The surface covered by the starting nanobody combined helical, strand and loop segments of a minor capsid protein from Ligilactobacillus, with hydrophobic side chains lying beside acidic ones. All structures and effects on binding described here came from a structure prediction model, and are presumably sensible estimates rather than measurements.

The target sequence, possibly a single domain of the protein, was: MIDLEERLQEAITSANLDLPTELYSGYLSGLDTPELRLMLLPGSQTIEEDMVGNKTRQFLAEVRMRDDDESRIQDTLYKIASFLDSEAFNLQSGNSSFTFTDLTITDFPHLIYADEGGKLIYTLDFSLTVDTYANGKD

The starting nanobody, numbered sequentially along its chain, was: EVQLQASGGGLVQPGGSLRLSCAASGIDLSLFIFSWYRQAPGKQREVVATILVDGTTFYQDSVEGRFTISRDMAKNTVYLQMNSLKPEDTAVYFCNAKKPFNSGLKYWGQGTQVTVSS

In the starting model, binder F101 in CDR3 lay against target A81, S82, D85, I105 and F108, while its backbone formed a hydrogen bond to D85. From CDR2, F58 rested on target A15, L17, F83 and A88, and L52 on target S82. Binder K98 and K106 formed salt bridges with target D85 and E87, respectively, and framework Y37 was hydrogen-bonded to E87. Each step applied one or two replacements, chosen by a script, to the best design so far.

The first step, N102R in CDR3, was predicted to impair binding. Binder N102 had made no consistent contact with the target, yet with arginine there the nanobody could not be placed reliably. The contacts did not explain this result, and the starting design was retained.

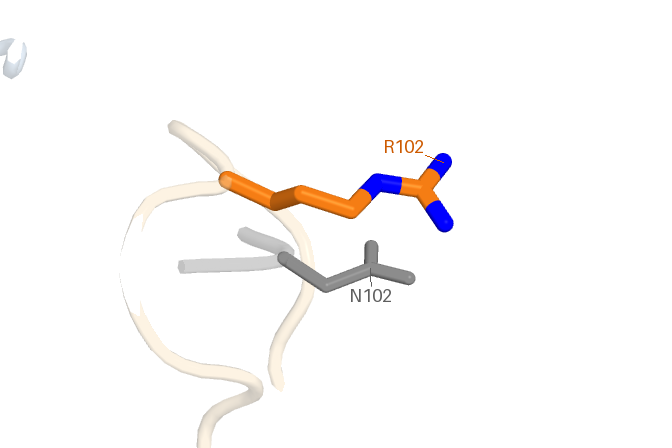
Binder N102R, with the old side chain in gray and the new in orange; target residues, blue in the close-ups, are too distant to appear here. The close-ups each come from a single predicted structure, whose polar contacts are dashed; the text counts only contacts that most of the models share.

At the neighbouring position, F101N was expected to hurt. The phenylalanine had spanned target A81, S82 and D85 on a helix and the hydrophobic I105 and F108, whereas the variant had no dependable binding mode. A small polar amide probably could not cover this surface as the ring had, and F101 was kept.

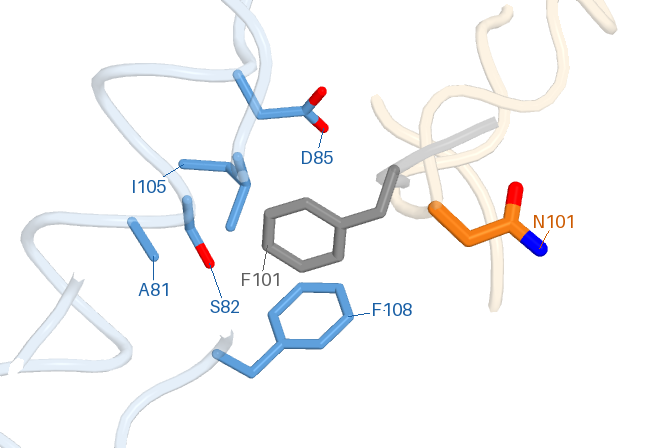
Binder F101N, overlaid on the earlier pose, with target A81, S82, D85, I105 and F108.

With T50N in CDR2, the modelled interface deteriorated. Threonine had only grazed the target loop of S86, E87 and A88, but its replacement left the position of the nanobody uncertain. Such light contacts offered little explanation, although a compact side chain may have suited the space beside the loop. T50 stayed.

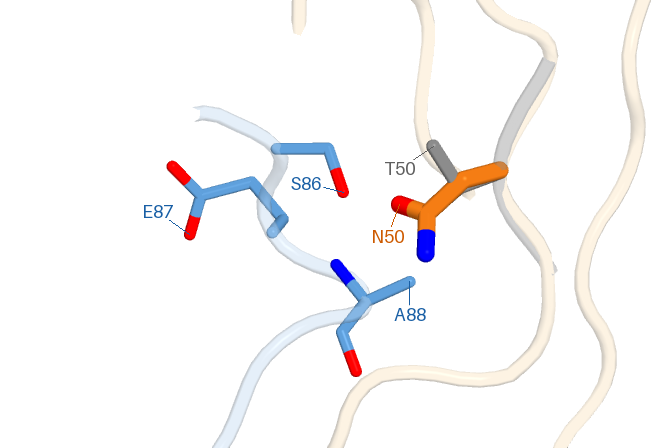
Binder T50N, overlaid on the earlier pose, with target S86, E87 and A88.

The CDR3 replacement S103K was predicted to improve binding. Serine had lacked a stable partner, whereas lysine formed a salt bridge with target D102, donated a hydrogen bond to the backbone of target L103 and lay along target T104. Its length and positive charge apparently extended the interface to a strand that serine could not reach. This variant became the best design so far.

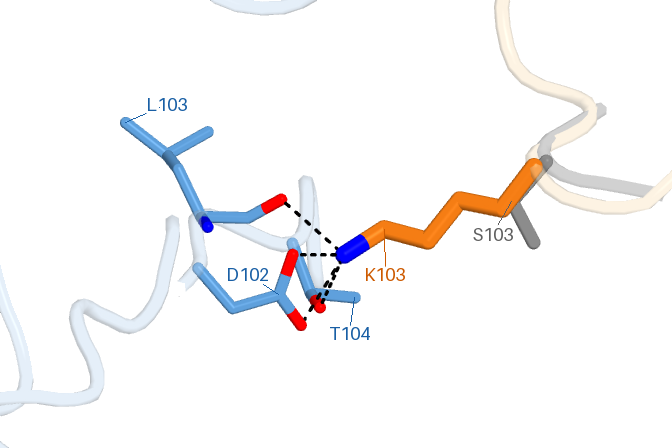
Binder S103K with target D102, L103 and T104.

Introduced together, F58L and F101G were predicted to be severely damaging. Binder F58 had covered the patch around target F83, and F101 the patch around target I105 and F108; without either ring, no convincing complex emerged. Loss of hydrophobic burial was a likely cause, although the two effects could not be separated. Neither replacement was kept.

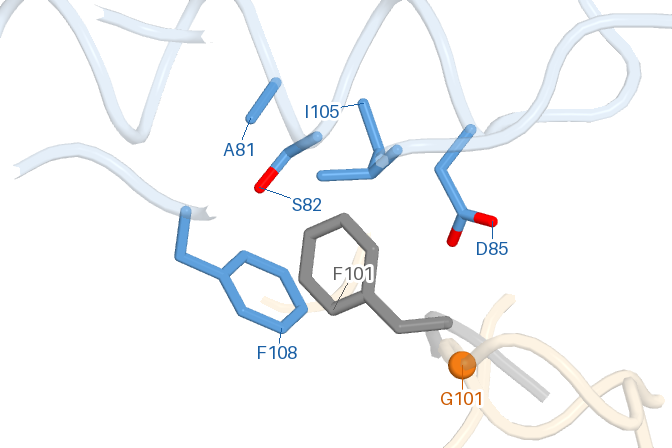
Binder F101G, overlaid on the earlier pose, with target A81, S82, D85, I105 and F108.

The next step paired I33N in CDR1 with F58Y in CDR2 and was expected to help greatly. Binder I33 had brushed target D85 and S86, while N33 brushed only S86. Y58 preserved the contacts with target A15, F83 and A88 but lost L17, and binder K98 newly leaned against target E87. Greater polarity with the ring preserved may have suited this partly polar surface, but these modest shifts neither explained so large a gain nor showed which replacement produced it. Both were carried forward with K103.

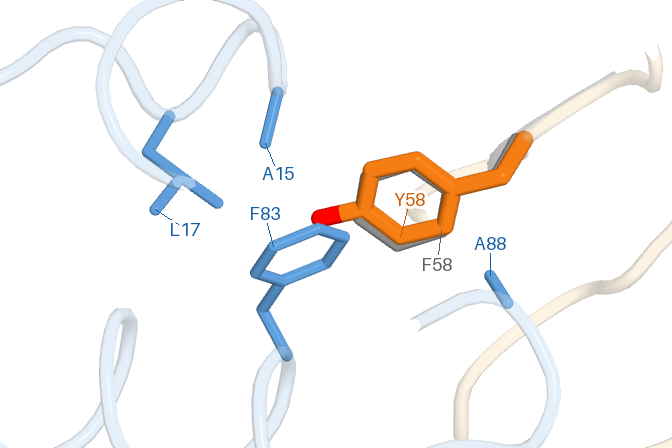
Binder F58Y with target A15, L17, F83 and A88.

When S35N was combined with Y58D, the modelled interface deteriorated sharply. Binder S35 had been in marginal contact with target E87, and Y58 had covered target A15, F83 and A88. The variant could not be positioned with confidence. A short, charged aspartate was plausibly a poor match for that nonpolar patch, though S35N may also have contributed, and the pair was discarded.

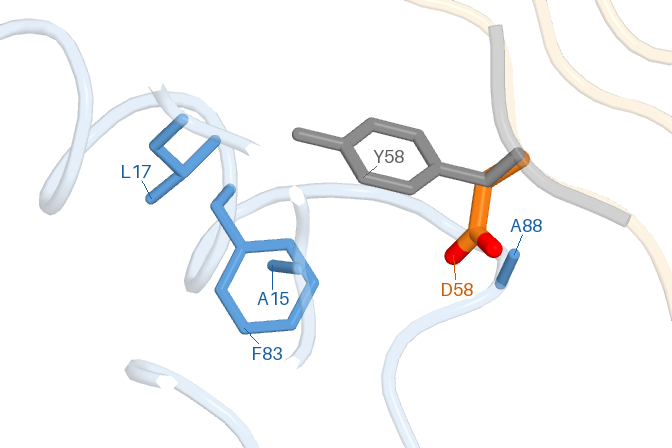
Binder Y58D with target A15, L17, F83 and A88.

F101K was predicted to impair binding severely. Lysine could in principle have paired with target D85, but no reliable complex was obtained. The site seemed to depend on a broad nonpolar face against target A81, I105 and F108, for which a complementary charge was no substitute. The phenylalanine remained.

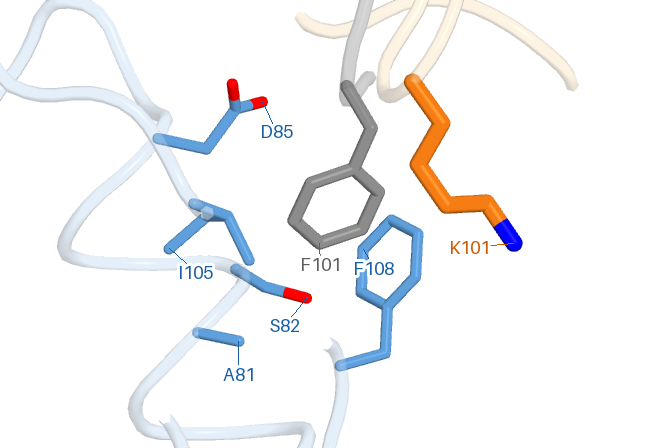
Binder F101K, overlaid on the earlier pose, with target A81, S82, D85, I105 and F108.

The pair Y58I and F101Q was expected to hurt greatly. The rings lying against target F83 and F108 gave way to a branched aliphatic group and a polar amide, respectively, and the binding mode became indeterminate. This was consistent with a need for aromatic surface, without showing which loss mattered more. Both replacements were dropped.

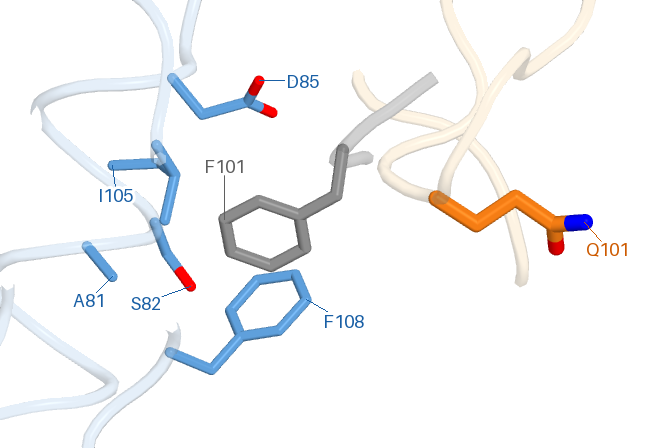
Binder F101Q, overlaid on the earlier pose, with target A81, S82, D85, I105 and F108.

In CDR3, K106R was predicted to be tolerated, with essentially no change in binding. By this stage binder K106 no longer held its initial salt bridge to target E87, and arginine restored it. The added ion pair may have gained little once the cost of shedding water and ordering a flexible side chain was paid. The best design so far kept K106.

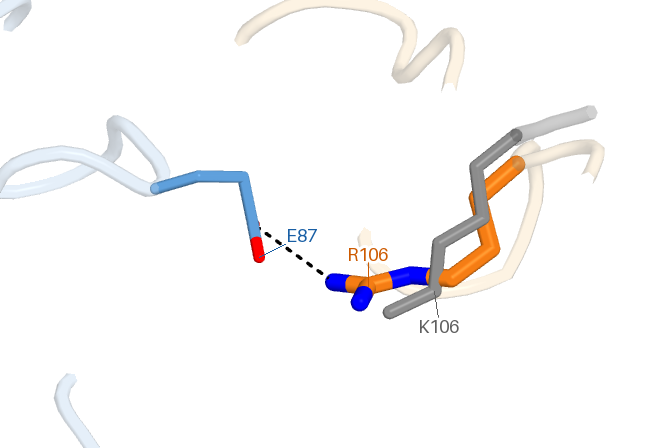
Binder K106R with target E87.

The replacement F101L was predicted to be highly damaging. Although leucine preserved hydrophobic character, the model no longer settled on an arrangement of the two proteins. Hydrophobicity alone therefore appeared insufficient, and the flat, wider ring was probably needed to reach from the target helix across to I105 and F108. The variant was set aside.

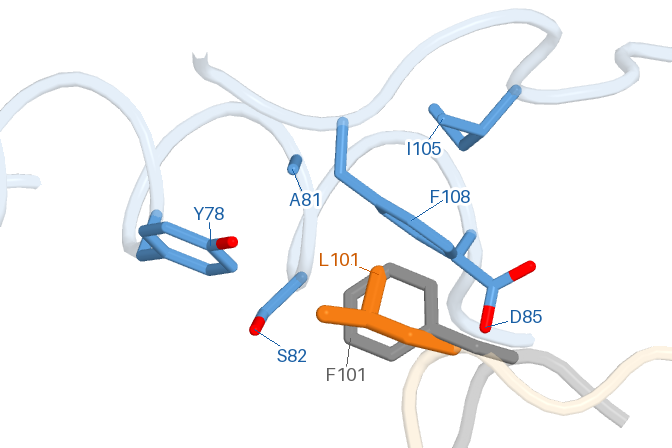
Binder F101L with target Y78, A81, S82, D85, I105 and F108.

With K103R, the modelled interface was about as good as before. Arginine maintained the salt bridge to target D102 and hydrogen-bonded to target T104, in place of lysine's bond to the L103 backbone and its close contact with T104. Either long, positive side chain seemed able to serve this strand, and K103 was retained.

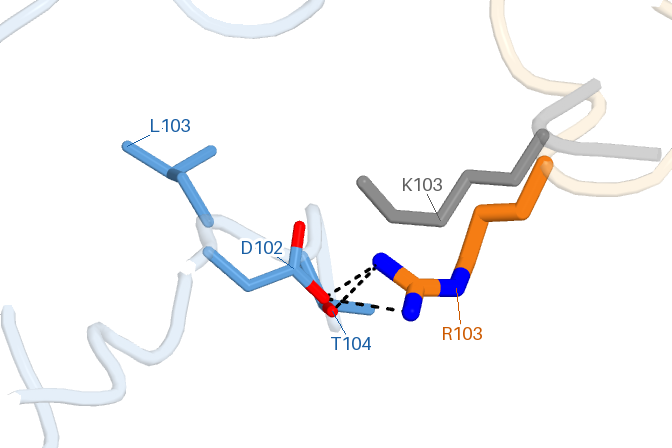
Binder K103R with target D102, L103 and T104.

Together, T50I and F101W were predicted to impair binding markedly. Binder T50 had rested against target A88, and I50 contacted E87 as well. W101 kept every partner of the phenylalanine, including the hydrogen bond from its backbone to target D85. The contacts thus did not account for the decline. Either larger side chain might have strained the fit, and neither was adopted.

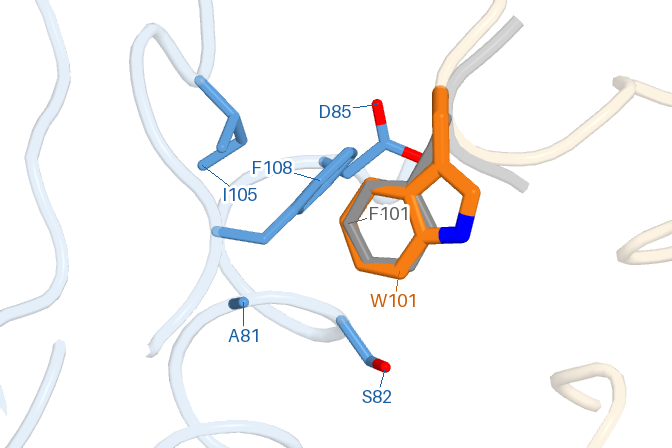
Binder F101W with target A81, S82, D85, I105 and F108.

The CDR3 replacement K98R was predicted to be advantageous. Lysine had formed a salt bridge with target D85 while merely lying against E87. Arginine formed salt bridges with both and added a hydrogen bond to the D85 backbone, presumably because its broad guanidinium group could engage several acceptors at once. Although binder K103 lost its contact with target T104, R98 joined the best design so far.

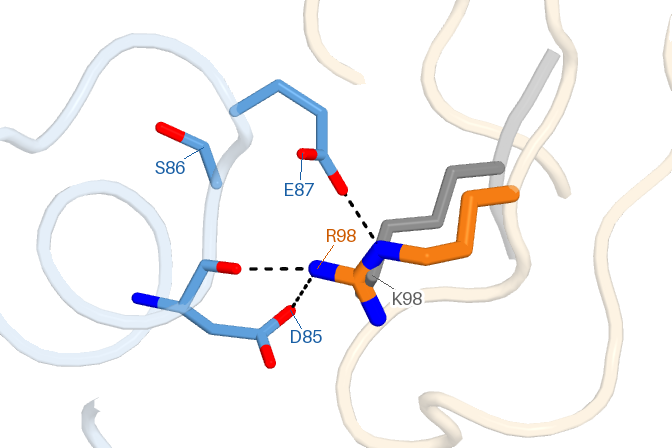
Binder K98R with target D85, S86 and E87.

After P100Y, the modelled interface deteriorated substantially. Proline had made only glancing contact with target D85, yet the tyrosine variant lacked a well-defined placement. Because proline restricts the backbone, it may have held CDR3 in a shape that presented the adjacent F101, or tyrosine may simply have been too bulky. P100 was preserved.

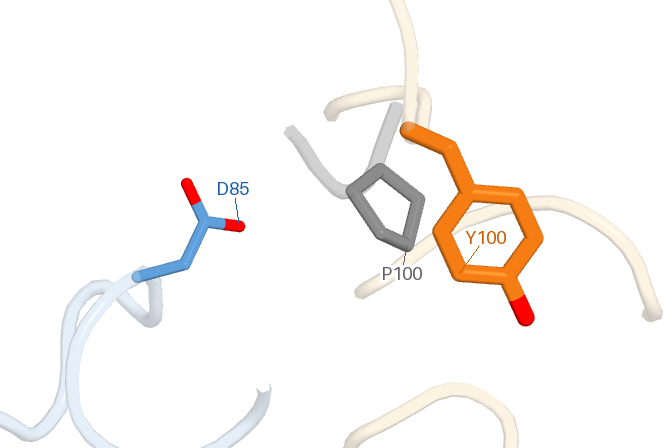
Binder P100Y, overlaid on the earlier pose, with target D85.

In CDR2, T50K was expected to hurt considerably. Threonine had sat at the fringe of target E87 and A88, and despite the nearby negative charge, lysine yielded no trustworthy complex. As with asparagine, the result suggested a position sensitive to side-chain size and shape, and the threonine stayed.

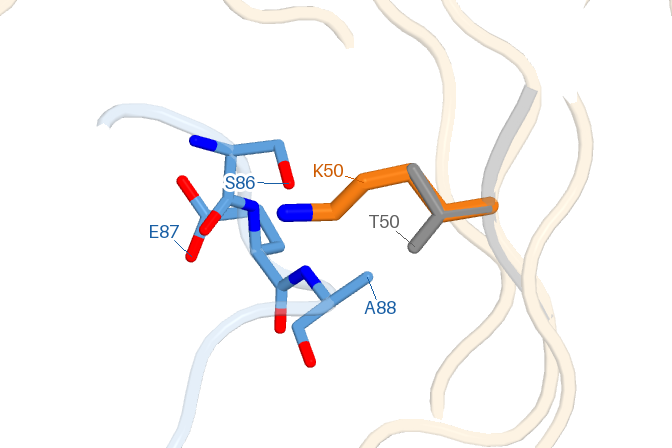
Binder T50K, overlaid on the earlier pose, with target S86, E87 and A88.

Combining F101Y with K103R was predicted to be strongly damaging. The placement became too uncertain to confirm either the ring contacts around target F108 or the salt bridge to target D102. Since K103R alone had been tolerated, the tyrosine hydroxyl was the likelier cause, perhaps lacking room or a polar partner. That comparison predated binder R98, however, so the attribution remained tentative. The pair was rejected.

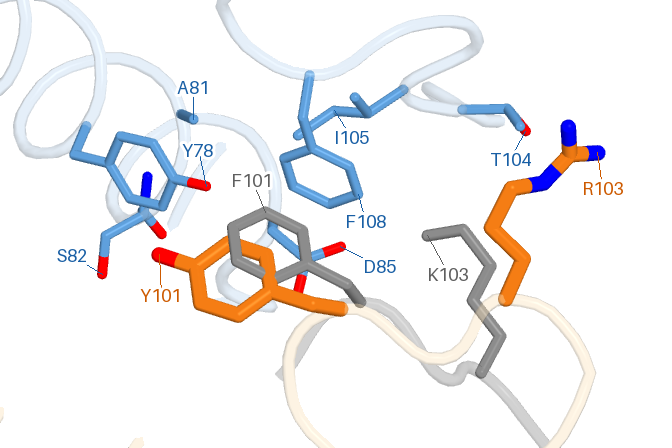
Binder F101Y and K103R with target Y78, A81, S82, D85, T104, I105 and F108.

Y58L together with K103N was predicted to impair binding. Leucine still reached target A15, F83 and A88, but asparagine lost both the salt bridge to target D102 and the hydrogen bond to the L103 backbone. New contacts from binder Y37 to target E87 and from binder E64 to target N16 did not compensate. Release of the strand was a plausible cause, although loss of the ring could also have mattered, and neither replacement was kept.

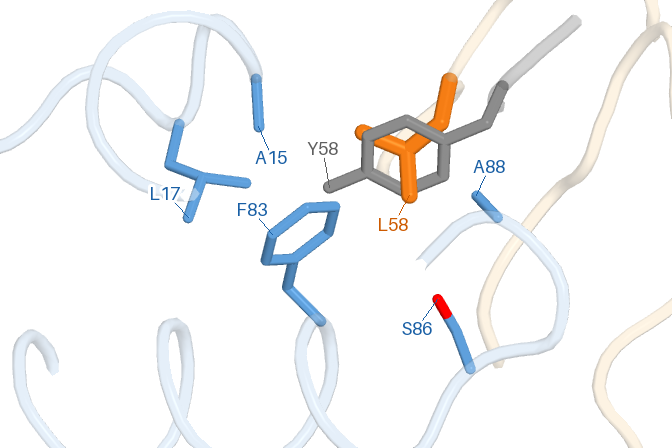
Binder Y58L with target A15, L17, F83, S86 and A88.

The best design overall carried I33N, F58Y, K98R and S103K. Its interface was modelled with confidence, and it was predicted to bind far better than the starting nanobody.

Its sequence was: EVQLQASGGGLVQPGGSLRLSCAASGIDLSLFNFSWYRQAPGKQREVVATILVDGTTYYQDSVEGRFTISRDMAKNTVYLQMNSLKPEDTAVYFCNARKPFNKGLKYWGQGTQVTVSS

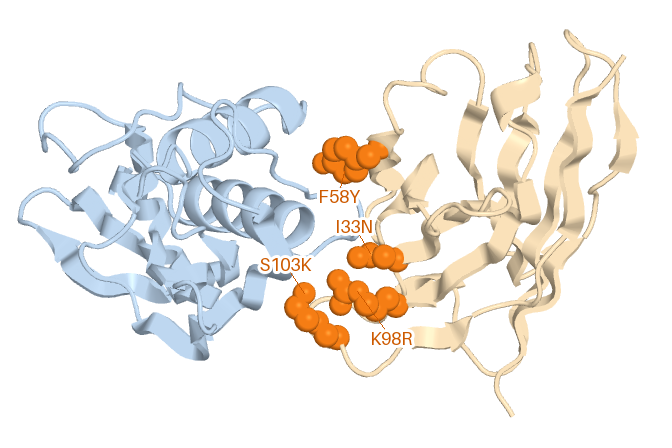
The whole final complex, with the target in pale blue, the binder in pale orange and the side chains that differ from the start as orange spheres.

Taken together, the predictions favored a binder with two aromatic contacts supported by well-placed positive charges. Binder position 101 called for phenylalanine against target A81, S82, D85, I105 and F108. Position 58 was best served by an aromatic ring over target A15, F83 and A88, with tyrosine favored in combination with N33, while binder L52, which was never varied, supplied a contact to target S82. Arginine was preferred at position 98, where it bridged target D85 and E87, and either lysine or arginine at position 103, within reach of target D102.

The predictions argued against smaller or charged side chains at binder position 101, and even other aromatic residues fared poorly there, though these were tried only in pairs. They also disfavored disturbing binder T50, P100 and N102, despite their sparse contacts. Added positive charge was no general remedy for this acidic surface: it was expected to help at position 103, where it met a specific partner, but to hurt at positions 50, 101 and 102.